# An antibody interface on a DUF3368 domain-containing protein

The surface covered by the antibody is a largely helical face of a DUF3368 domain-containing protein from a Thermoprotei archaeon, where nonpolar side chains lie among charged residues and loops. The binder is an Fv, with each chain numbered sequentially.

Target: MQKLNASFDSTPLIYFAKARKIEILLNLFNPIIDREVYREAVERGISKGFRDALLIRDIVKSGNIRIIDVKIDVSKYLKIYRIGRGEISTIFLVKRGDADLAIIDDSYARNIAKKWG

Starting design: VH: EVKLEESGGGLVQPGGSMKLSCAASGFTIIGRYMDWVRQSPEKGLEWVAEILNLGKFQAIHYAESVKGRFTVSRDDSKSSVYLQMNSLRAEDTGIYYCSGRSFRYWGQGTLVTVSA VL: QVVLTQSPGIMSASPGEKVTITCSASSSVFVIYWFQQKPGTSPKLWIYSTSKLASGVPARFRGSGSGTSYSLTISRMEAEDAATYYCQQAILFGATFGGGTKLEIK

Predicted structure:
Amino acid sequence: MQKLNASFDSTPLIYFAKARKIEILLNLFNPIIDREVYREAVERGISKGFRDALLIRDIVKSGNIRIIDVKIDVSKYLKIYRIGRGEISTIFLVKRGDADLAIIDDSYARNIAKKWG
Amino acid sequence: EVKLEESGGGLVQPGGSMKLSCAASGFTIIGRYMDWVRQSPEKGLEWVAEILNLGKFQAIHYAESVKGRFTVSRDDSKSSVYLQMNSLRAEDTGIYYCSGRSFRYWGQGTLVTVSA
Amino acid sequence: QVVLTQSPGIMSASPGEKVTITCSASSSVFVIYWFQQKPGTSPKLWIYSTSKLASGVPARFRGSGSGTSYSLTISRMEAEDAATYYCQQAILFGATFGGGTKLEIK
């Protein structure tokens, strides 16, 4: 069965890395992240000394998670919908057609993994 | 085999109500946009509504022409999407399609005729 | 609300001709989808993300554009390409379709 392209916000990505379940995520999906999600999950996490950030970095470097830079000004949507930049970028990757579905929180990600696993 | 199957269309008088159903099989609707799109000879394709559930986040949006009259809903446990149509008008006449996976999957459509 | 205006509304082309269908937006959009529809059938996603061909779409099709101006091009018309083509823009929440272009074979 062909794996789906799924866009991830930083929260569910960090959850799988911390739980040492990233291989389950990679078995279920072809993960895609926006540049802002990478900055939050990897760059910011490394600066704070978080070991899960190093794992995510290495997985991105190996090509198992794709970065797609969403270069749109989302500021007007932040106000209207009261969701974060990473969440909007993650949803927009679905609207643009780069991803088949968006995964924006860790409890939702866990439920999808159980249904798909 | 992926399948979207619309049902519930028919003849209805102006001002009436009707509920359409869309049953999905062969793929999961969980985590995905599901859309209603209608078509008439005069207007061609017209997007009607979208619904997306992502855990705590939900997005439901309507075309301006149907806002306040139509309600989209979903039941993920039944792999189904619904369109409740109220205060129907002649210009709502058309074939109503259910679409999923970013418009990659389409049903065959169900005809709605609003006529006196 | 963004309005998509397609041009022409109807056109004919001989086999082998280059075909260009345009889609103009009333304000800047970031991506355009294209759909093909033949009589009595449901629409089919043809081009997504402005320039990416959907599964099974022949390589003679091309999508391009930016800002307010987008196009679908067929490098060499085939009889099977006769259909109605719709452009669609999807904003973050919501979508709109163009009015369609009916492409006929001569």

All structures and outcomes here are computational predictions, and none is a laboratory measurement. Each design is built from the best design so far and compared with it. Binder residues are marked heavy or light, and their contact partners belong to the target.

## CDR-L3 and CDR-H2

The first design carries light G94K, replacing a glycine whose backbone hydrogen-bonds to target K95. The expectation is that this greatly weakens binding, and it is set aside. No reliable bound arrangement emerges, perhaps because a long, positive side chain is hard to accommodate beside another lysine.

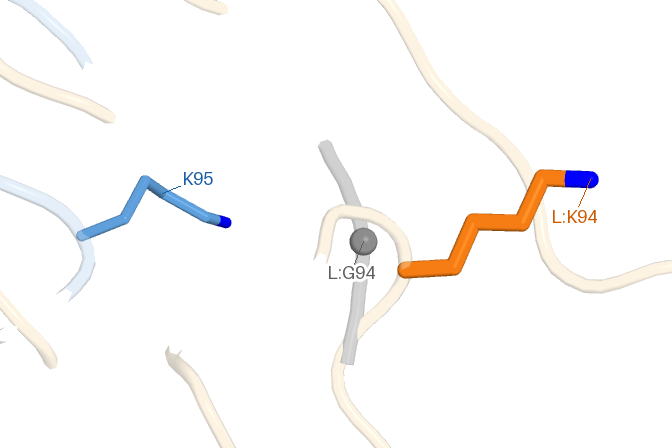
Light G94K near target K95, with the old side chain gray, the new one orange and target residues blue. Here and below, any dashes link polar atoms that lie close in one sampled model; the description keeps to bonds found in a majority of the models.

The next design pairs heavy L54M with light L92D. Heavy L54 rests against I91, A102, I104 and Y108, and light L92 against Y77, I88 and F92. In a word, the prediction is worse, and by a wide margin, so both leucines stay. The complex cannot be placed with confidence. Burying aspartate among nonpolar residues is a plausible cause, although the methionine may contribute.

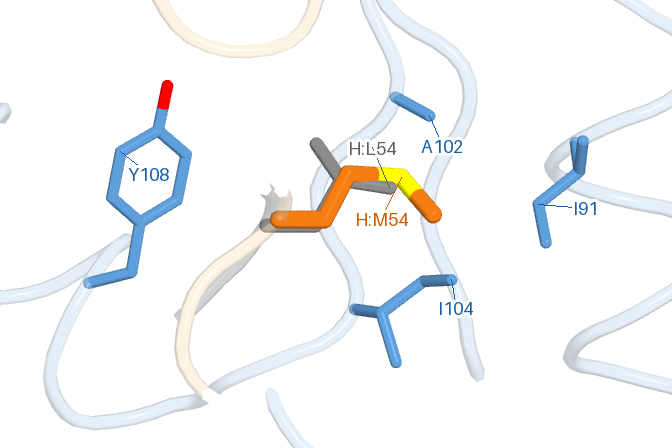
Heavy L54M with target I91, A102, I104 and Y108.

## CDR-L1, CDR-H1 and the region around K95

Light F30E and light V31I alter neighbours that touch I72 and R96, respectively. The predicted binding outlook is positive, and both are carried forward. The glutamate still meets I72, while the isoleucine reaches F92 and K95 as well as R96; heavy L54 loses Y108. The added nonpolar reach may explain the gain, but the substitutions are not tested separately.

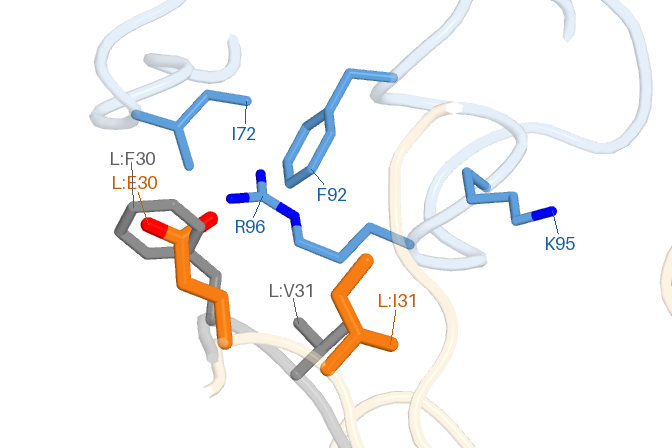
Light F30E and V31I with target I72, F92, K95 and R96.

Heavy I30L reshapes a side chain lying against Y108, I112 and K115. Binding is expected to remain about the same, and isoleucine is retained. Leucine keeps only Y108, while heavy K56 gains a salt bridge to E87, possibly offsetting the loss.

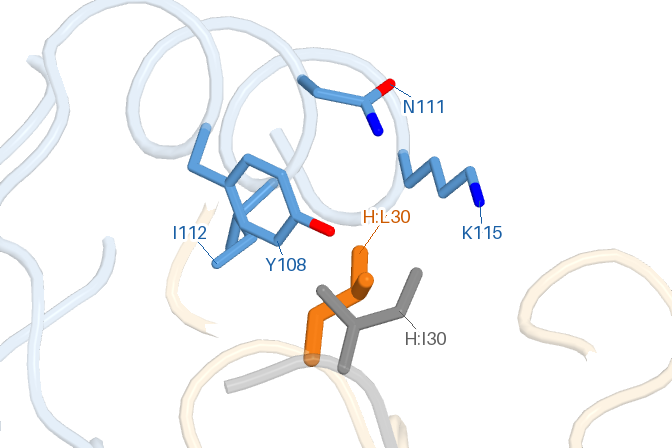
Heavy I30L with target Y108, N111, I112 and K115.

Light A90V enlarges a small residue in contact with K95. The one-word prediction is better, and this becomes the best design so far. Valine keeps the same partner, while heavy F57 loses I91 and light K52 loses its salt bridge to D98. The contacts do not explain the gain, though valine may fit more snugly against the lysine's hydrocarbon stem.

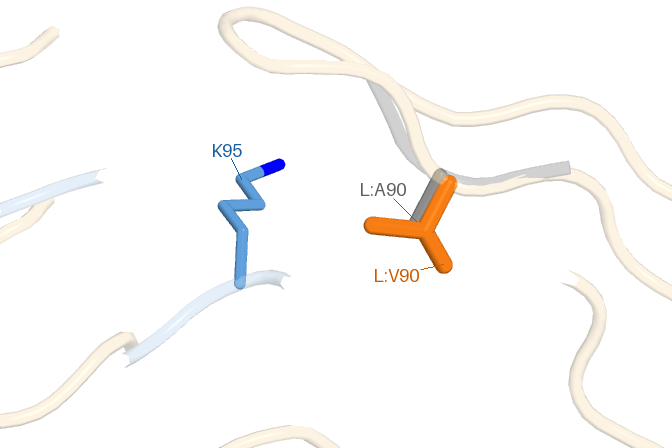
Light A90V with target K95.

Heavy G31L adds a side chain where the backbone hydrogen-bonds to A102 and Y108. The computed outlook is neutral, and glycine stays. Leucine forgoes those bonds and settles against Y108 and I112, while heavy I30 loses its hold on these residues and K115. One neighbour appears simply to substitute for the other.

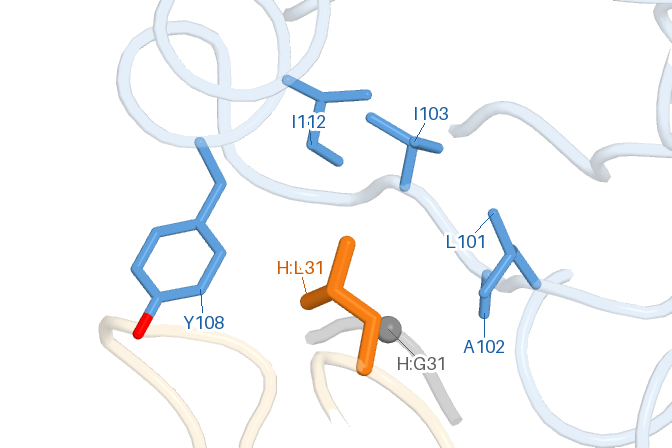
Heavy G31L with target L101, A102, I103, Y108 and I112.

## The CDR3 loops and their neighbours

Heavy R32K and light L92K change an arginine salt-bridged to D100 and the leucine now lying among Y77, I88, I91 and F92. The pair is predicted to weaken binding severely and is dropped. No dependable pose is found. The heavy substitution conserves charge, so lysine in the nonpolar patch is the likelier, though unproven, cause.

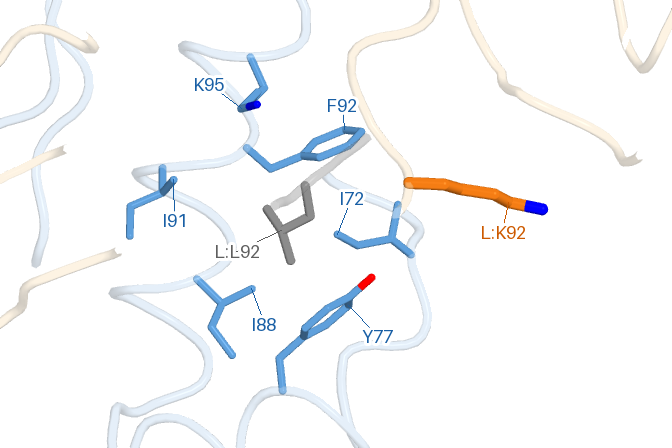
Light L92K laid onto the earlier design's pose, with target I72, Y77, I88, I91, F92 and K95.

Heavy S102D replaces a serine that only grazes V94. Put briefly, the prediction is far worse, and serine remains. The binding arrangement becomes uncertain, perhaps because the carboxylate lies unfavorably close to nonpolar V94 and acidic D100.

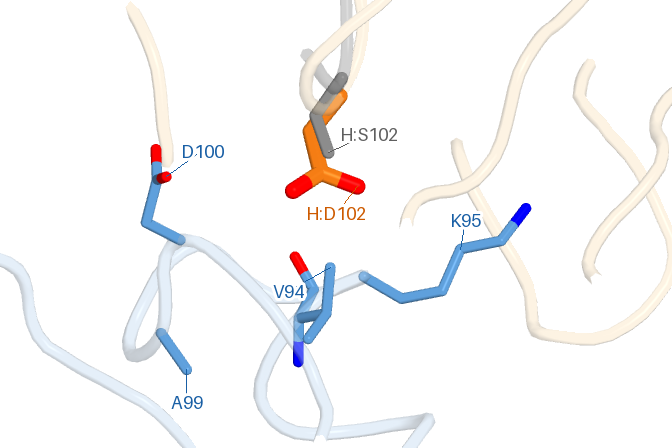
Heavy S102D laid onto the earlier design's pose, with target V94, K95, A99 and D100.

Light G94Y places an aromatic ring on the glycine whose backbone bonds to K95. The modelled outlook is negative, and the design is not kept. Tyrosine makes no consistent target contact, light I31 loses K95, and heavy I30 loses K115. Since lysine also fares poorly here, the loop may need glycine's small size or backbone freedom.

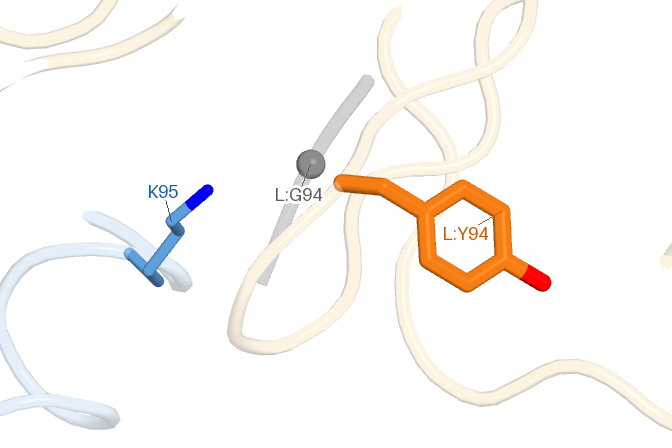
Light G94Y with target K95.

Light E30I and light I91M alter a glutamate that here just brushes K71, I72 and F92, and an isoleucine whose backbone bonds to K95. Binding is expected to be essentially unchanged, and neither is adopted. The new isoleucine remains peripheral, and methionine preserves the backbone bond, which presumably depends little on the side chain.

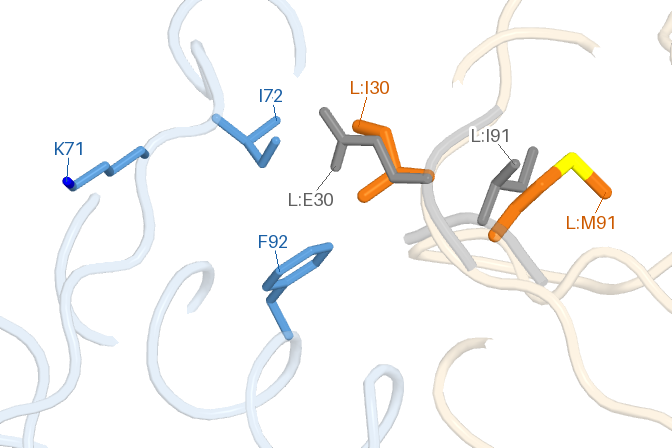
Light E30I and I91M with target K71, I72 and F92.

Heavy N53D accompanies light L92W. The asparagine makes a backbone hydrogen bond to Y108, and the leucine occupies the patch around F92. In a word, the prediction is worse, and both are discarded. Tryptophan keeps the patch and adds hydrogen bonds to Y81 and K95, but aspartate has no stable partner. Heavy G31 also loses its bond to A102, and heavy R32 trades its salt bridge for a bond to the D100 backbone. Heavy-chain disruption may outweigh the added contacts, though either substitution could cause it.

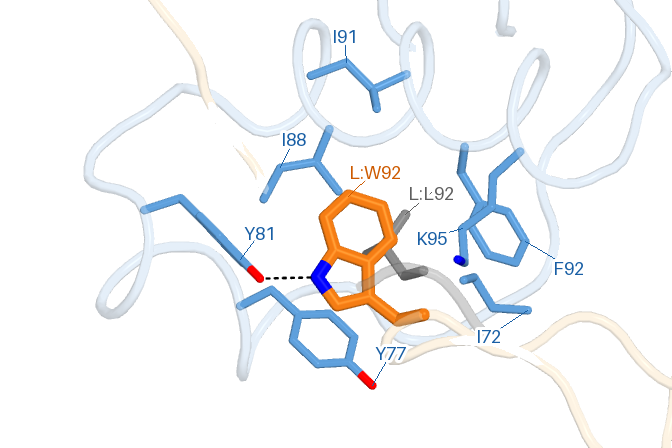
Light L92W with target I72, Y77, Y81, I88, I91, F92 and K95.

Light V90E and light L92Y change the valine against K95 and the same patch-filling leucine. The predicted outlook is strongly negative, so neither is retained. No credible complex results. Although glutamate could in principle pair with K95, a confined charge, a bulky ring or both may distort the loop.

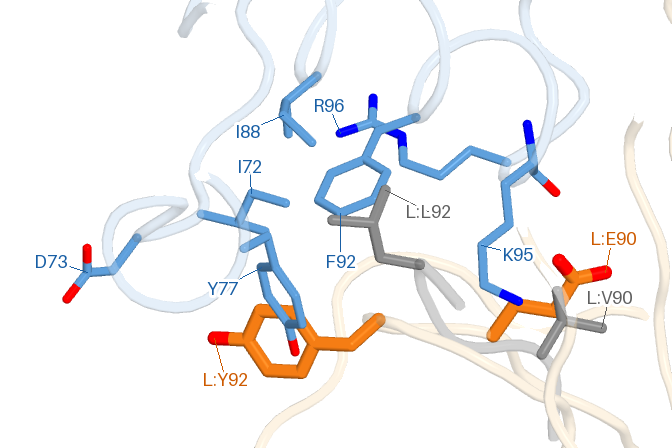
Light V90E and L92Y with target I72, D73, Y77, I88, F92, K95 and R96.

## The heavy-chain loops and the interface rim

Heavy I30V shortens the side chain touching Y108, I112 and K115. The expectation is that binding barely changes, and isoleucine stays. Valine keeps Y108 and I112, and light K52 regains D98. Together with the leucine result, this suggests that several medium-sized aliphatic residues serve here.

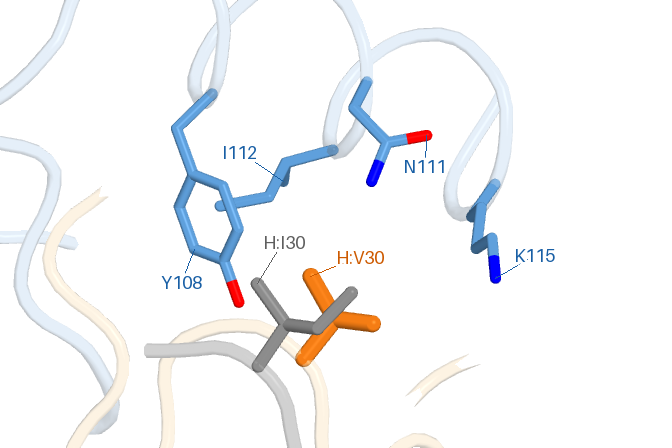
Heavy I30V with target Y108, N111, I112 and K115.

Heavy I30A trims that same isoleucine further, while light L92F replaces the leucine among Y77, I88, I91 and F92. The prediction, in short, is much worse, and the pair is rejected. Alanine only skims L101, Y108 and I112, whereas phenylalanine keeps the patch and adds Y81. The heavy R32 salt bridge and the light S49 bond to R96 disappear. Lost packing or a ring-induced shift could be responsible.

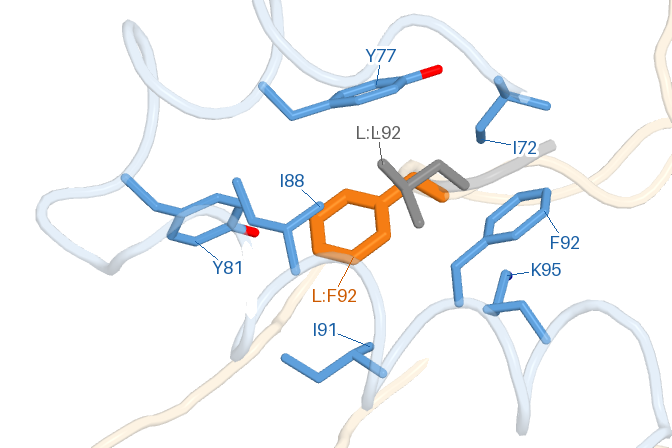
Light L92F with target I72, Y77, Y81, I88, I91, F92 and K95.

Heavy F57I removes a ring resting on I83. The computed outlook is neutral, and phenylalanine is kept. Isoleucine maintains that contact, although light I31 loses K95, suggesting that nonpolar bulk suffices without aromaticity.

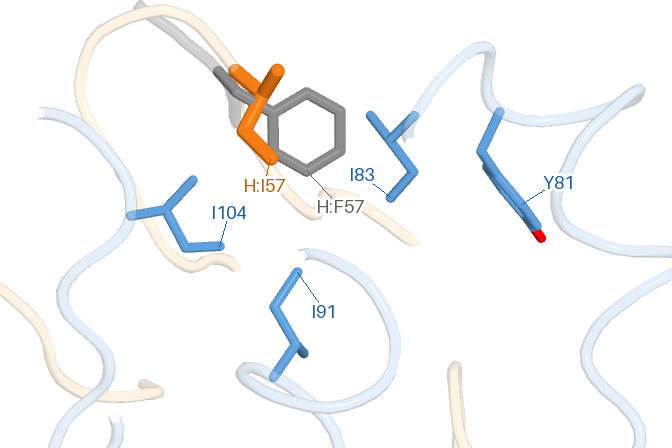
Heavy F57I with target Y81, I83, I91 and I104.

Heavy Y33Q replaces a ring lying against I91, V94 and K95. It is predicted to strengthen binding and yields the new best design so far. Glutamine gives up that packing and hydrogen-bonds to K95. Heavy F57 gains I91 and I104, and light K52 recovers D98, although backbone bonds from heavy G31 to A102 and light I91 to K95 are lost. A slimmer, polar partner may suit the lysine and let neighbouring loops settle.

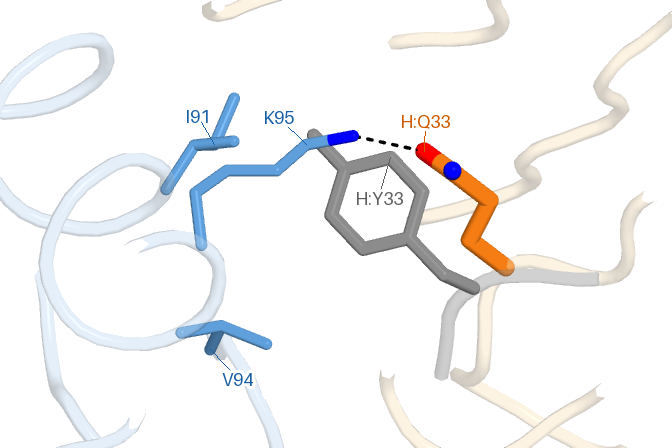
Heavy Y33Q with target I91, V94 and K95.

Heavy Q33Y reverses that substitution at the K95 hydrogen bond, and light Y48H changes a framework tyrosine touching G97. Summed up, the prediction is far worse, and neither is kept. The restored tyrosine regains its former contacts, while histidine hardly reaches R96 and G97. The drop exceeds the preceding gain, suggesting that the smaller ring at light 48 has a cost of its own.

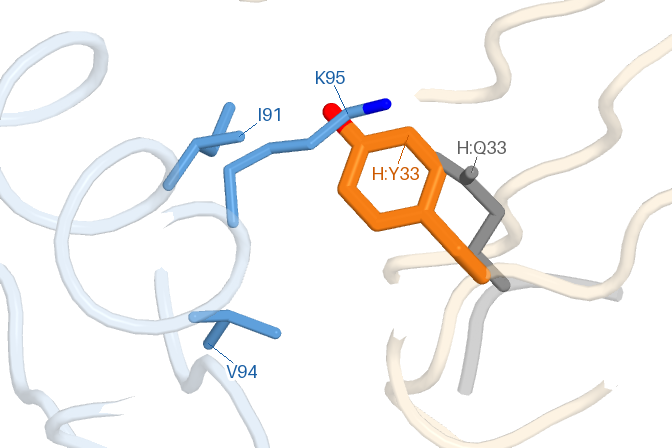
Heavy Q33Y with target I91, V94 and K95.

Light E30L replaces the glutamate beside I72. The predicted outlook is neutral, and glutamate remains. Leucine keeps the I72 contact, while light L92 loses one with Y81. The acidic charge therefore appears dispensable at this edge.

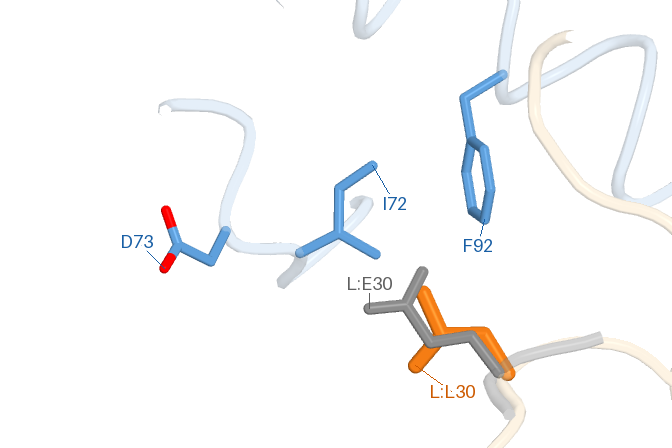
Light E30L with target I72, D73 and F92.

## The interface as a whole

The best design overall combines heavy Y33Q with light F30E, V31I and A90V. It is predicted to bind far better than the starting design, although its modelled interface is only moderately confident.

Final design: VH: EVKLEESGGGLVQPGGSMKLSCAASGFTIIGRQMDWVRQSPEKGLEWVAEILNLGKFQAIHYAESVKGRFTVSRDDSKSSVYLQMNSLRAEDTGIYYCSGRSFRYWGQGTLVTVSA VL: QVVLTQSPGIMSASPGEKVTITCSASSSVEIIYWFQQKPGTSPKLWIYSTSKLASGVPARFRGSGSGTSYSLTISRMEAEDAATYYCQQVILFGATFGGGTKLEIK

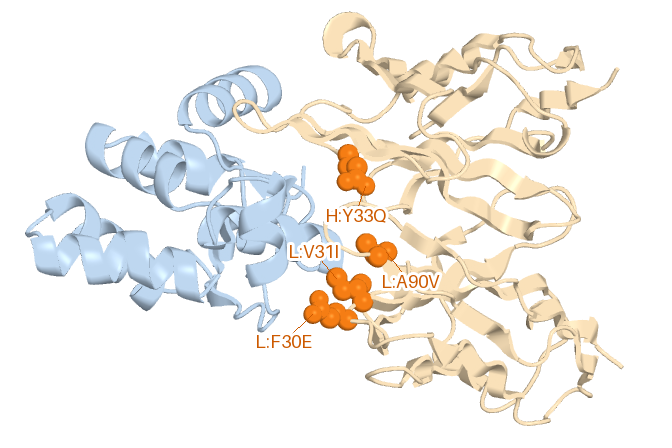
The whole final complex, with the target pale blue, the binder pale orange and side chains that differ from the start as orange spheres.

The predictions favor a binder organized around target K95, with glutamine at heavy 33 and glutamate at heavy 50 as polar partners, and valine at light 90 and isoleucine at light 31 packed alongside. Leucines at light 92 and heavy 54 cover the nonpolar surfaces around F92 and I104. Every design replacing light L92 fares worse, although each also carries another substitution.

Around this core, the models favor medium-sized aliphatic residues at heavy 30, nonpolar bulk at heavy 57 and probably tyrosine at light 48. Salt bridges from heavy K56, heavy R101 and light K52 to E87, D100 and D98 complete the rim, while light 30 tolerates varied side chains. The predictions argue against large residues at light 94, aspartate at heavy 102 and, less certainly, charge at light 90 or charge and aromatic rings at light 92.